# Reading a nanobody interface on an Asp23 family protein

The target is a cell envelope-related protein of the Asp23 family from Kroppenstedtia, possibly a single domain of it. Its site consists of a helix, a neighbouring β-strand and nearby loops.

Target sequence: MGAPEREVQGALEAAVAAAAANTEGIQKVTGCEVEVKSPESLVREGERAVTVRLKMVVEYGANIPEVGKRVAGGVRQTIFRISGWGLSEIVLEVEDVYLPDHTAEEGPEKG

Starting nanobody: QVQLQESGGGLVQAGGSLRLSCAASGSISSSLTMGWYRQAPGKEREFVAGISRSGSTKYADSVKGRFTISRDNAKNTVYLQMNSLKPEDTAVYYCAVYWRFRLGDDDITMVIISYWGQGTQVTVSS

Folding the sequences together gives this model.
């Protein structure tokens, strides 16, 4: 007899990772953890019970805050569609940083 | 690309003080919030302190009143003054660039963490 919360959590993790990976500006998702707060505290549809932590590689030149907002929007929708629950917090950890390049005046090193 | 160079860690006795520095080089967005995270052995990395471009600060409850974050925008450097150190402050301290938002009317907290530091060890002996 499996725990219903664990099966929902697994389904959410897979769907959240896919939503994040399909977001413009994301090169790939390398980690996804979804945590659902204690069921005893869940009393309403739409309750903000879900915390997400994503590890990702952002495309070269992407605007990280804007990409992050797009990821968060898609993830929120995905969680609500699958579970009926709301997102409480999302942590986006950028593993490999390809920040927008403003270093033209300093010039990158050649090889 | 942004590179972060940390300095100022070391061994200090309980009750002592240390000042950490993190110098950023390369292309710096004026929108960046800079700050510090730490990771003690066997524990998850946790937020310590952050400072926005405008100087707005935020601290973890465990360090409020003891740690002070500041920044020198002309030098692209963030400092963490750590006073009244305790053995539980022992950790590797990482400089980070991050953004923290409240998303829309849903009151969702979003944190985006980008960090480039290698970490600096702080050890507080009793």
């Amino acid at each position: 007899m499996g725990a219903p919360e664990r099966e929902v959590q697994g389904a959410l993790e897979a769907a959240v990772a896919a939503a994040a990976a399909n977001t413009e500006g994301i090169q790939k998702v390398t980690g996804c953890e979804v945590e659902v707060k204690s069921p005893e505290s869940l009393v309403r549809e739409g309750e903000r019970a879900v915390t997400v932590r994503l590890k990702m590689v952002v495309e070269y030149g992407a605007n990280i805050p804007e990409v992050g907002k797009r990821v968060a929007g898609g993830v929120r929708q995905t969680i609500f569609r699958i579970s009926g629950w709301g997102l409480s917090e999302i942590v986006l950890e950028v593993e490999d940083v390809y920040l927008p390049d403003h270093t033209a005046e300093e010039g990158p090193e050649k090889g | 690309q942004v590179q972060l160079q940390e300095s100022g860690g070391g061994l200090v006795q309980a009750g002592g003080s240390l000042r950490l520095s993190c110098a950023a080089s390369g292309s710096i967005s004026s929108s960046l919030t800079m700050g510090w995270y730490r990771q003690a052995p066997g524990k998850e990395r946790e937020f310590v302190a952050g400072i926005s471009r405008s100087g707005s600060t935020k601290y973890a409850d465990s360090v409020k009143g003891r740690f002070t974050i500041s920044r020198d925008n002309a030098k692209n450097t963030v400092y963490l003054q750590m006073n009244s150190l305790k053995p539980e402050d022992t950790a590797v301290y990482y400089c980070a660039v991050y953004w923290r938002f409240r998303l829309g009317d849903d009151d969702i907290t979003m944190v985006i963490i980008s960090y480039w530091g290698q970490g600096t060890q702080v050890t507080v002996s009793s």

Residues are numbered sequentially along each chain, not by an antibody scheme. At the start, binder CDR3 residues 109, 111 and 113 form backbone hydrogen bonds along target S88 to V94. Below, residues belong to the binder unless marked as the target's. Every structure and outcome here is computed, and none is a laboratory measurement.

## The CDR3 strand

Is M110L estimated to strengthen, weaken or preserve binding?

Result: Strengthen it, by this estimate, so this design becomes the current lead. Leucine keeps methionine's contacts with target G68, K69, I90 and L92, between helix and strand, and V111 gains contact with target V91. The less flexible leucine may settle more readily into this mostly nonpolar groove.

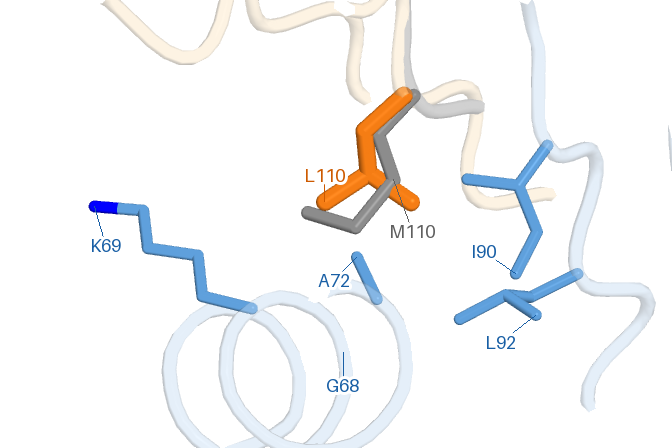
M110L beside target G68, K69, A72, I90 and L92, with the old side chain gray, the new one orange and target residues blue. Only one of the repeated predictions is pictured each time, with dashes for its possible hydrogen bonds; the discussion ignores those that don't recur across predictions.

Is L110G an upgrade or a downgrade?

Result: Neither; a predicted sideways move. Glycine gives up the groove and only grazes target I90. However, the pose shifts: F101 leaves target P65 for A72 and I90, and L103 reaches target A72, perhaps making up the loss.

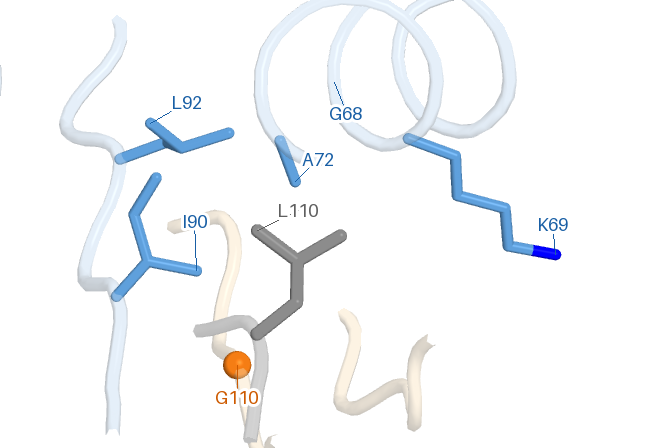
L110G with target G68, K69, A72, I90 and L92.

Does T109E loosen or tighten the binder's grip?

Result: The modelled grip is essentially unchanged. Glutamate brings a like charge near target E89, but the backbone bonds to target S88 and I90 persist. This position seems to work mainly through its backbone.

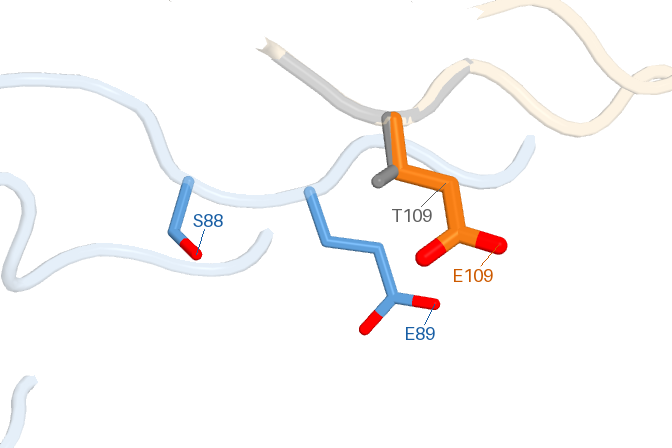
T109E with target S88 and E89.

Suppose I112P is introduced. Is binding predicted to drop?

Result: Yes, sharply. Isoleucine rests against target P65 and L92, whereas the proline design has no reliable pose. Proline restricts the backbone and probably distorts the middle of the pairing strand.

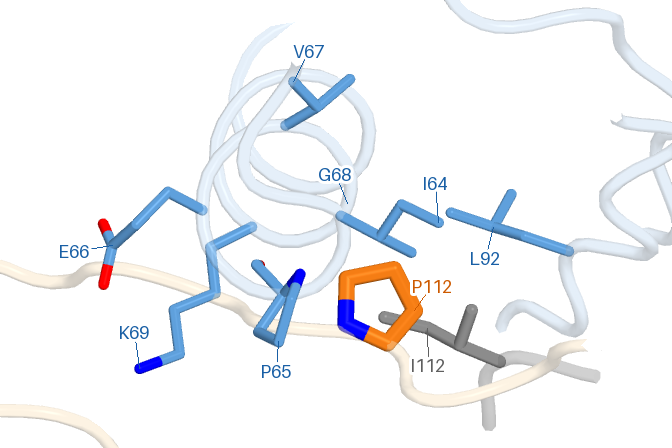
I112P laid onto the earlier pose, near target I64, P65, G68, K69 and L92.

What would you expect L32Q, V111K and S114L together to do to binding?

Result: Probably strengthen it greatly, and all three enter the current lead. K111 keeps valine's backbone bonds and target V91 contact while adding a salt bridge to target E89. L114 nestles against target I64 and V94, which serine only brushes. Position 32, in CDR1, makes no steady contact either way. The credit cannot be divided among them.

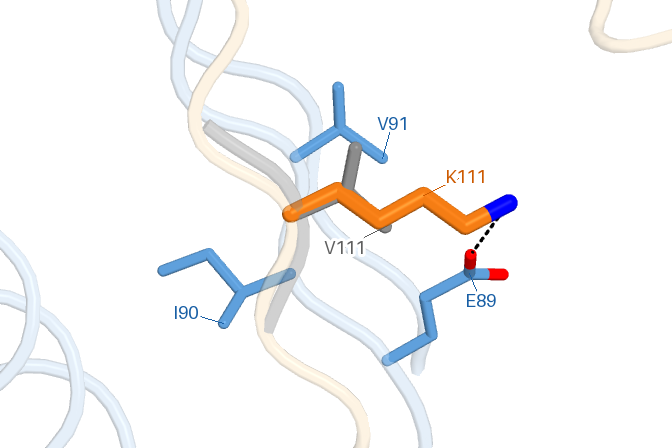
V111K with target E89, I90 and V91.

## CDR2 and the flanks of the strand

Would an S54G design beat the current lead?

Result: Probably not; they are predicted to be even. Neither serine nor glycine at this CDR2 position steadily touches the target, which may explain the indifference.

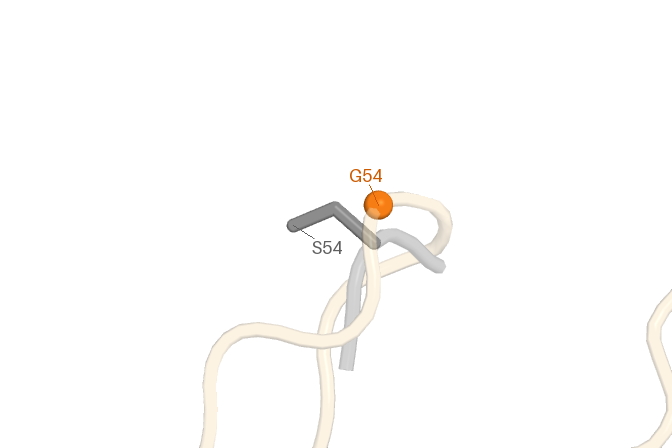
S54G, with no target residue close enough to draw.

What is your estimate for L114V: stronger, weaker or preserved binding?

Result: Preserved, by this estimate. Valine covers target I64 and V94 as leucine does, so a smaller hydrophobic side chain appears sufficient. The current lead keeps leucine.

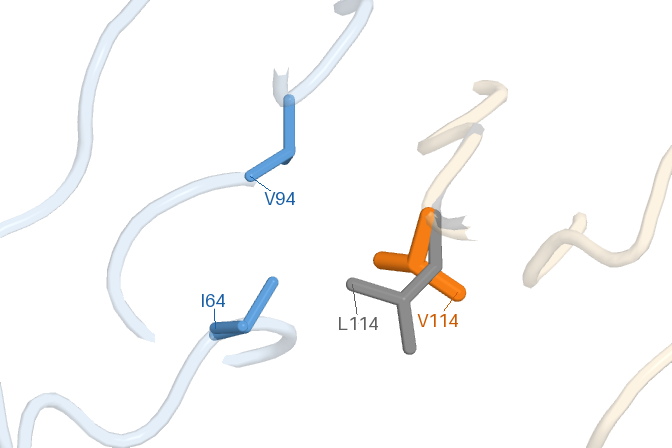
L114V with target I64 and V94.

Is the combination R53S, Y98M and D105P an upgrade or a downgrade?

Result: A predicted downgrade. Binder positions 53 and 98 have no steady target contact before or after, and position 105 loses only a glancing touch on target R48. The contacts do not explain the decline; altered loop shape is one possibility.

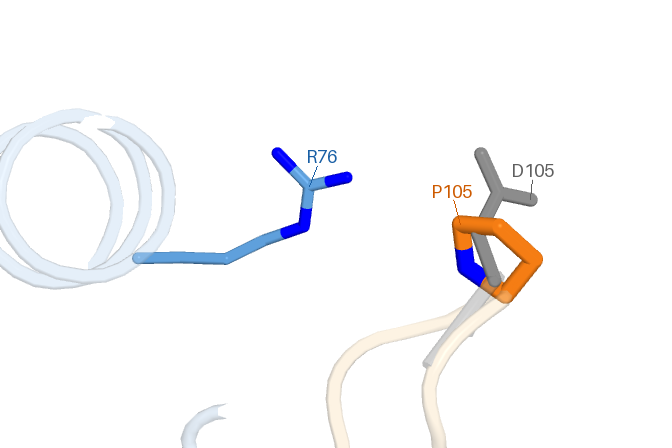
D105P near target R76.

Do F101W, I108T and K111R together weaken or strengthen the grip?

Result: Neither, in the prediction. Tryptophan retains phenylalanine's contacts with target P65 and K69. T108 loses target R76 but hydrogen-bonds to the backbone of target L87. Arginine keeps the salt bridge to target E89 while losing target V91. Small gains and losses may cancel.

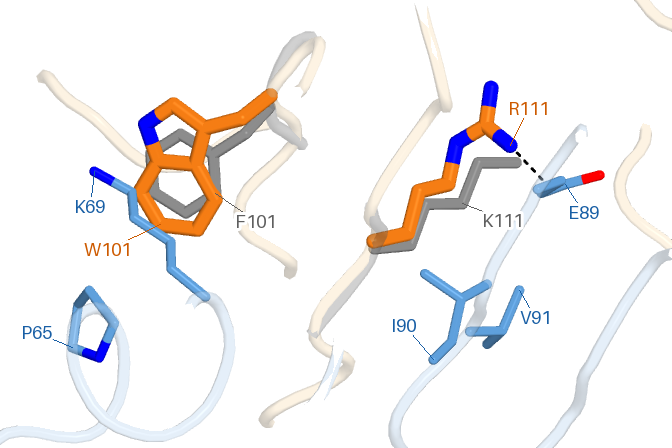
K111R and F101W with target P65, K69, E89, I90 and V91.

With D106G and I113P introduced, is binding predicted to fall?

Result: Yes, it is. Glycine removes a salt bridge to target R76 and a hydrogen bond to target R48. P113 still touches target V91 and E93, but the backbone bonds to target L92 and V94 disappear, as fits a residue with no amide hydrogen to donate. Either mutation could be responsible.

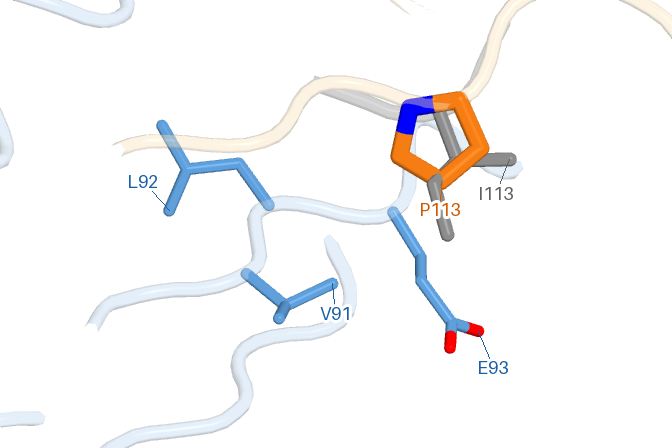
I113P with target V91, L92 and E93.

## The two faces of the strand

What would you expect K111F to do to binding, if anything?

Result: Probably nothing. Phenylalanine lies across target E89 and V91 and keeps the backbone bonds to target I90 and L92. Lysine's salt bridge is gone, so it appears to be replaceable.

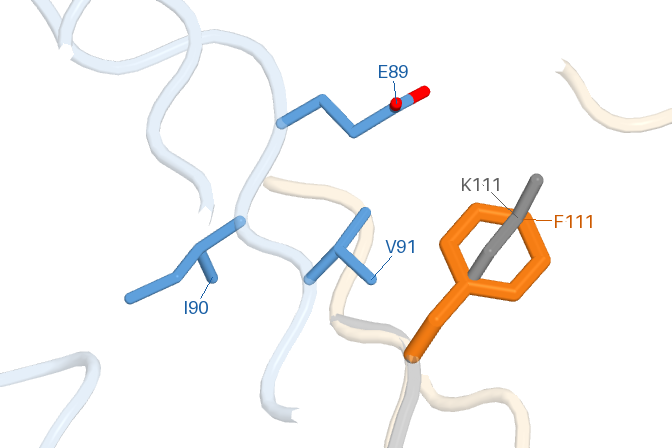
K111F with target E89, I90 and V91.

Would a design with L110Y and L114F beat the current lead?

Result: Probably not; it is predicted to fall far short. The leucines contact target K69, I90 and L92 from position 110, and target I64 and V94 from position 114. With both rings present, no dependable pose emerges. Crowding or burial of tyrosine's hydroxyl could contribute, but neither mutation is tested alone.

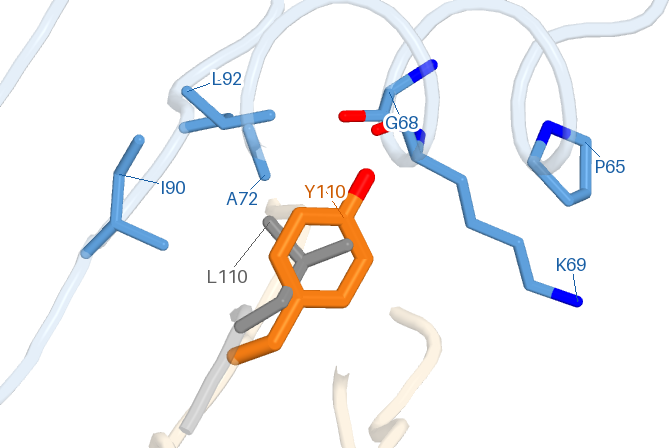
L110Y with target P65, G68, K69, A72, I90 and L92.

Are D107Y, I108T and L110Y together estimated to strengthen, weaken or preserve binding?

Result: Weaken it greatly, by this estimate. Y107 loses aspartate's hydrogen bond to target R48, and T108 trades target R76 for S88 and a bond to the L87 backbone. Y110 touches target A72 and I90 but no longer K69 or L92. The salt bridges from D106 and K111 also vanish, although D105 picks up target R76. With so much disturbed, no single cause can be assigned.

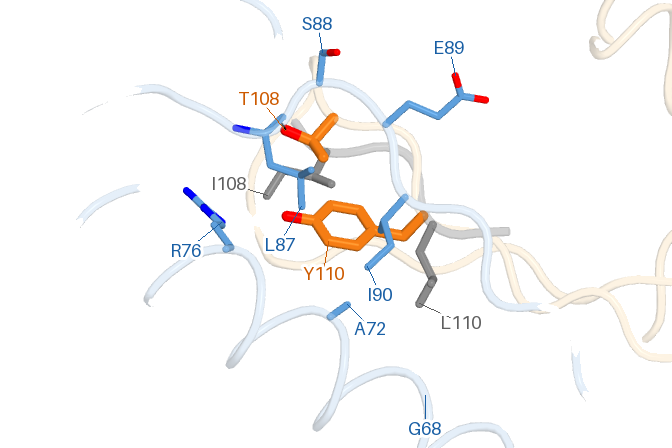
L110Y and I108T with target G68, A72, R76, L87, E89 and I90.

Is L103K with L110P an upgrade or a downgrade?

Result: A large predicted downgrade. L103 only skims target K69 and A72, while L110 sits in the groove; after the mutations, the binder cannot be placed with confidence. Proline may disrupt the strand, and lysine may be repelled by target K69.

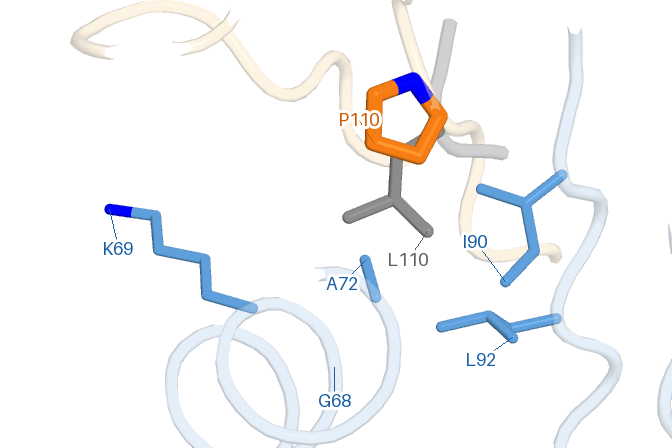
L110P with target G68, K69, A72, I90 and L92.

## The CDR3 loop and the strand it leads into

Do F101H and D107L together loosen or tighten the grip?

Result: Loosen it, in the prediction. The pose changes, and histidine does not hold phenylalanine's contacts with target P65 and K69. L107 gives up the hydrogen bond to target R48, instead touching target S88 and pairing its backbone with target I90. In the current lead T109 makes that pairing, so the strand seems to have slipped.

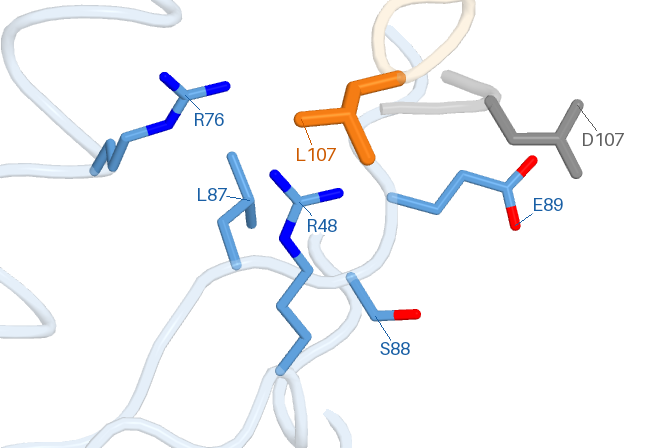
D107L, with the old binder laid onto the new pose, near target R48, R76, L87, S88 and E89.

Suppose K111Y is introduced. Is binding predicted to drop?

Result: Yes, predicted to drop. Tyrosine loses the salt bridge but keeps the backbone bonds and lies against target E89 and V91. Phenylalanine does the same without penalty, so the contacts do not explain the difference, though the added hydroxyl is a suspect.

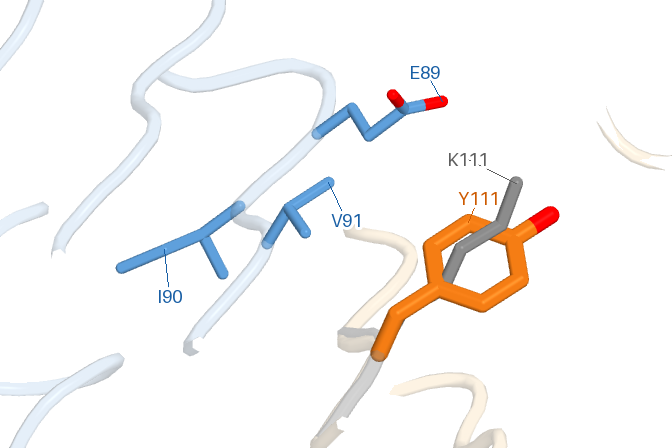
K111Y with target E89, I90 and V91.

What would you expect from D107L alone?

Result: Probably weaker binding. Again the bond to target R48 is lost and the pose changes, with L107 touching target L87 and pairing with target I90. This mutation therefore causes a decline without F101H. Aspartate may help keep the strand in register.

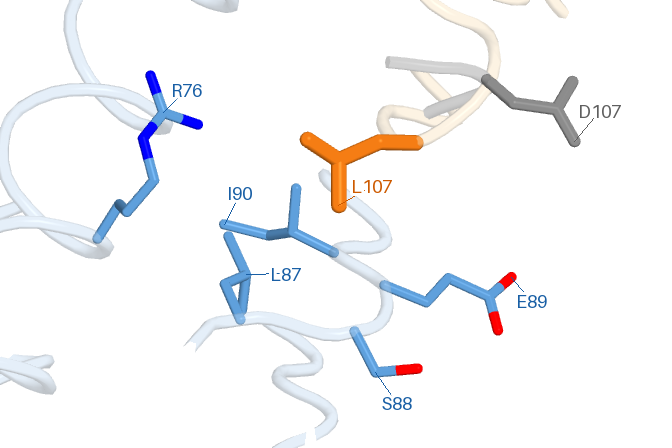
D107L, with the old binder laid onto the new pose, near target R76, L87, S88, E89 and I90.

Would a design with D106H, L110P and I113P beat the current lead?

Result: Probably not; it is predicted to trail far behind, with no trustworthy pose. The mutations replace the partner of target R76, the groove residue and the residue bonded to target L92 and V94. Two prolines probably make strand pairing difficult, though histidine's share is unknown.

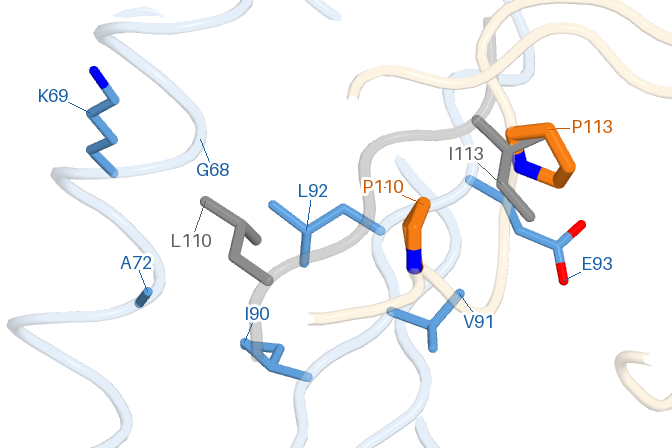
L110P and I113P laid onto the earlier pose, near target G68, K69, A72 and I90 to E93.

Are L110F and K111I together estimated to strengthen, weaken or preserve binding?

Result: Strengthen it, by this estimate, and both enter the current lead. F110 keeps leucine's contacts with target K69, I90 and L92 and extends to G68 and A72. I111 drops the salt bridge but retains the backbone bonds and target V91. Fuller packing of the groove and isoleucine's preference for strands may both help; their effects are not separated.

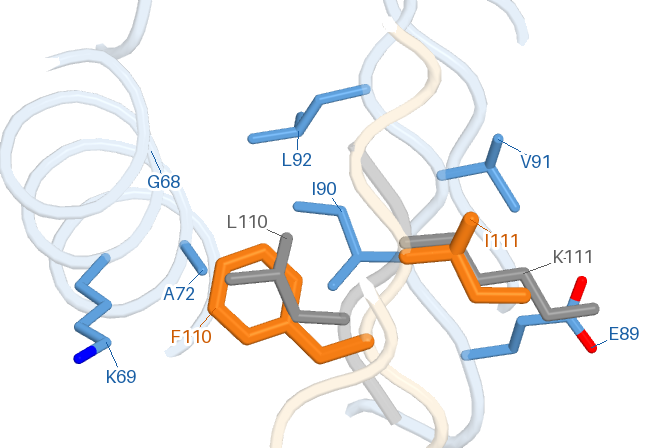
L110F and K111I with target G68, K69, A72 and E89 to L92.

## What this target wants

The best design overall carries L32Q, M110F, V111I and S114L. It has a confidently modelled interface and is predicted to bind far better than the start.

Final sequence: QVQLQESGGGLVQAGGSLRLSCAASGSISSSQTMGWYRQAPGKEREFVAGISRSGSTKYADSVKGRFTISRDNAKNTVYLQMNSLKPEDTAVYYCAVYWRFRLGDDDITFIIILYWGQGTQVTVSS

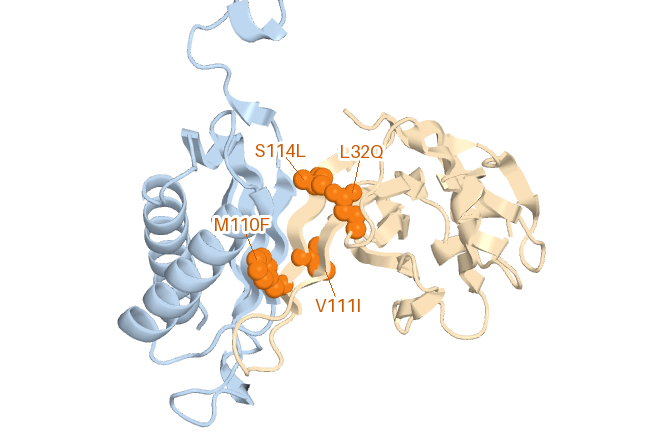
The final complex, with the target pale blue, the binder pale orange and side chains that differ from the start as orange spheres.

The predictions favor an unbroken CDR3 strand, with the backbones of binder residues 109, 111 and 113 paired along target S88 to V94. Hydrophobic side chains suit this strand: leucine or, alongside I111, phenylalanine at 110 for the groove, isoleucine at 112 and 113, and leucine or valine at 114 against target I64 and V94. Position 111 accepts both positive and nonpolar residues, so a salt bridge to target E89 looks optional.

Around the strand, they favor keeping aromatic residues at 99 and 101 against the target helix, D106 near target R76 and D107 near target R48. They disfavor proline at 112, leucine at 107 and tyrosine at 111. Proline at 110 or 113 and tyrosine at 110 also look worth avoiding, although these appear only alongside other mutations.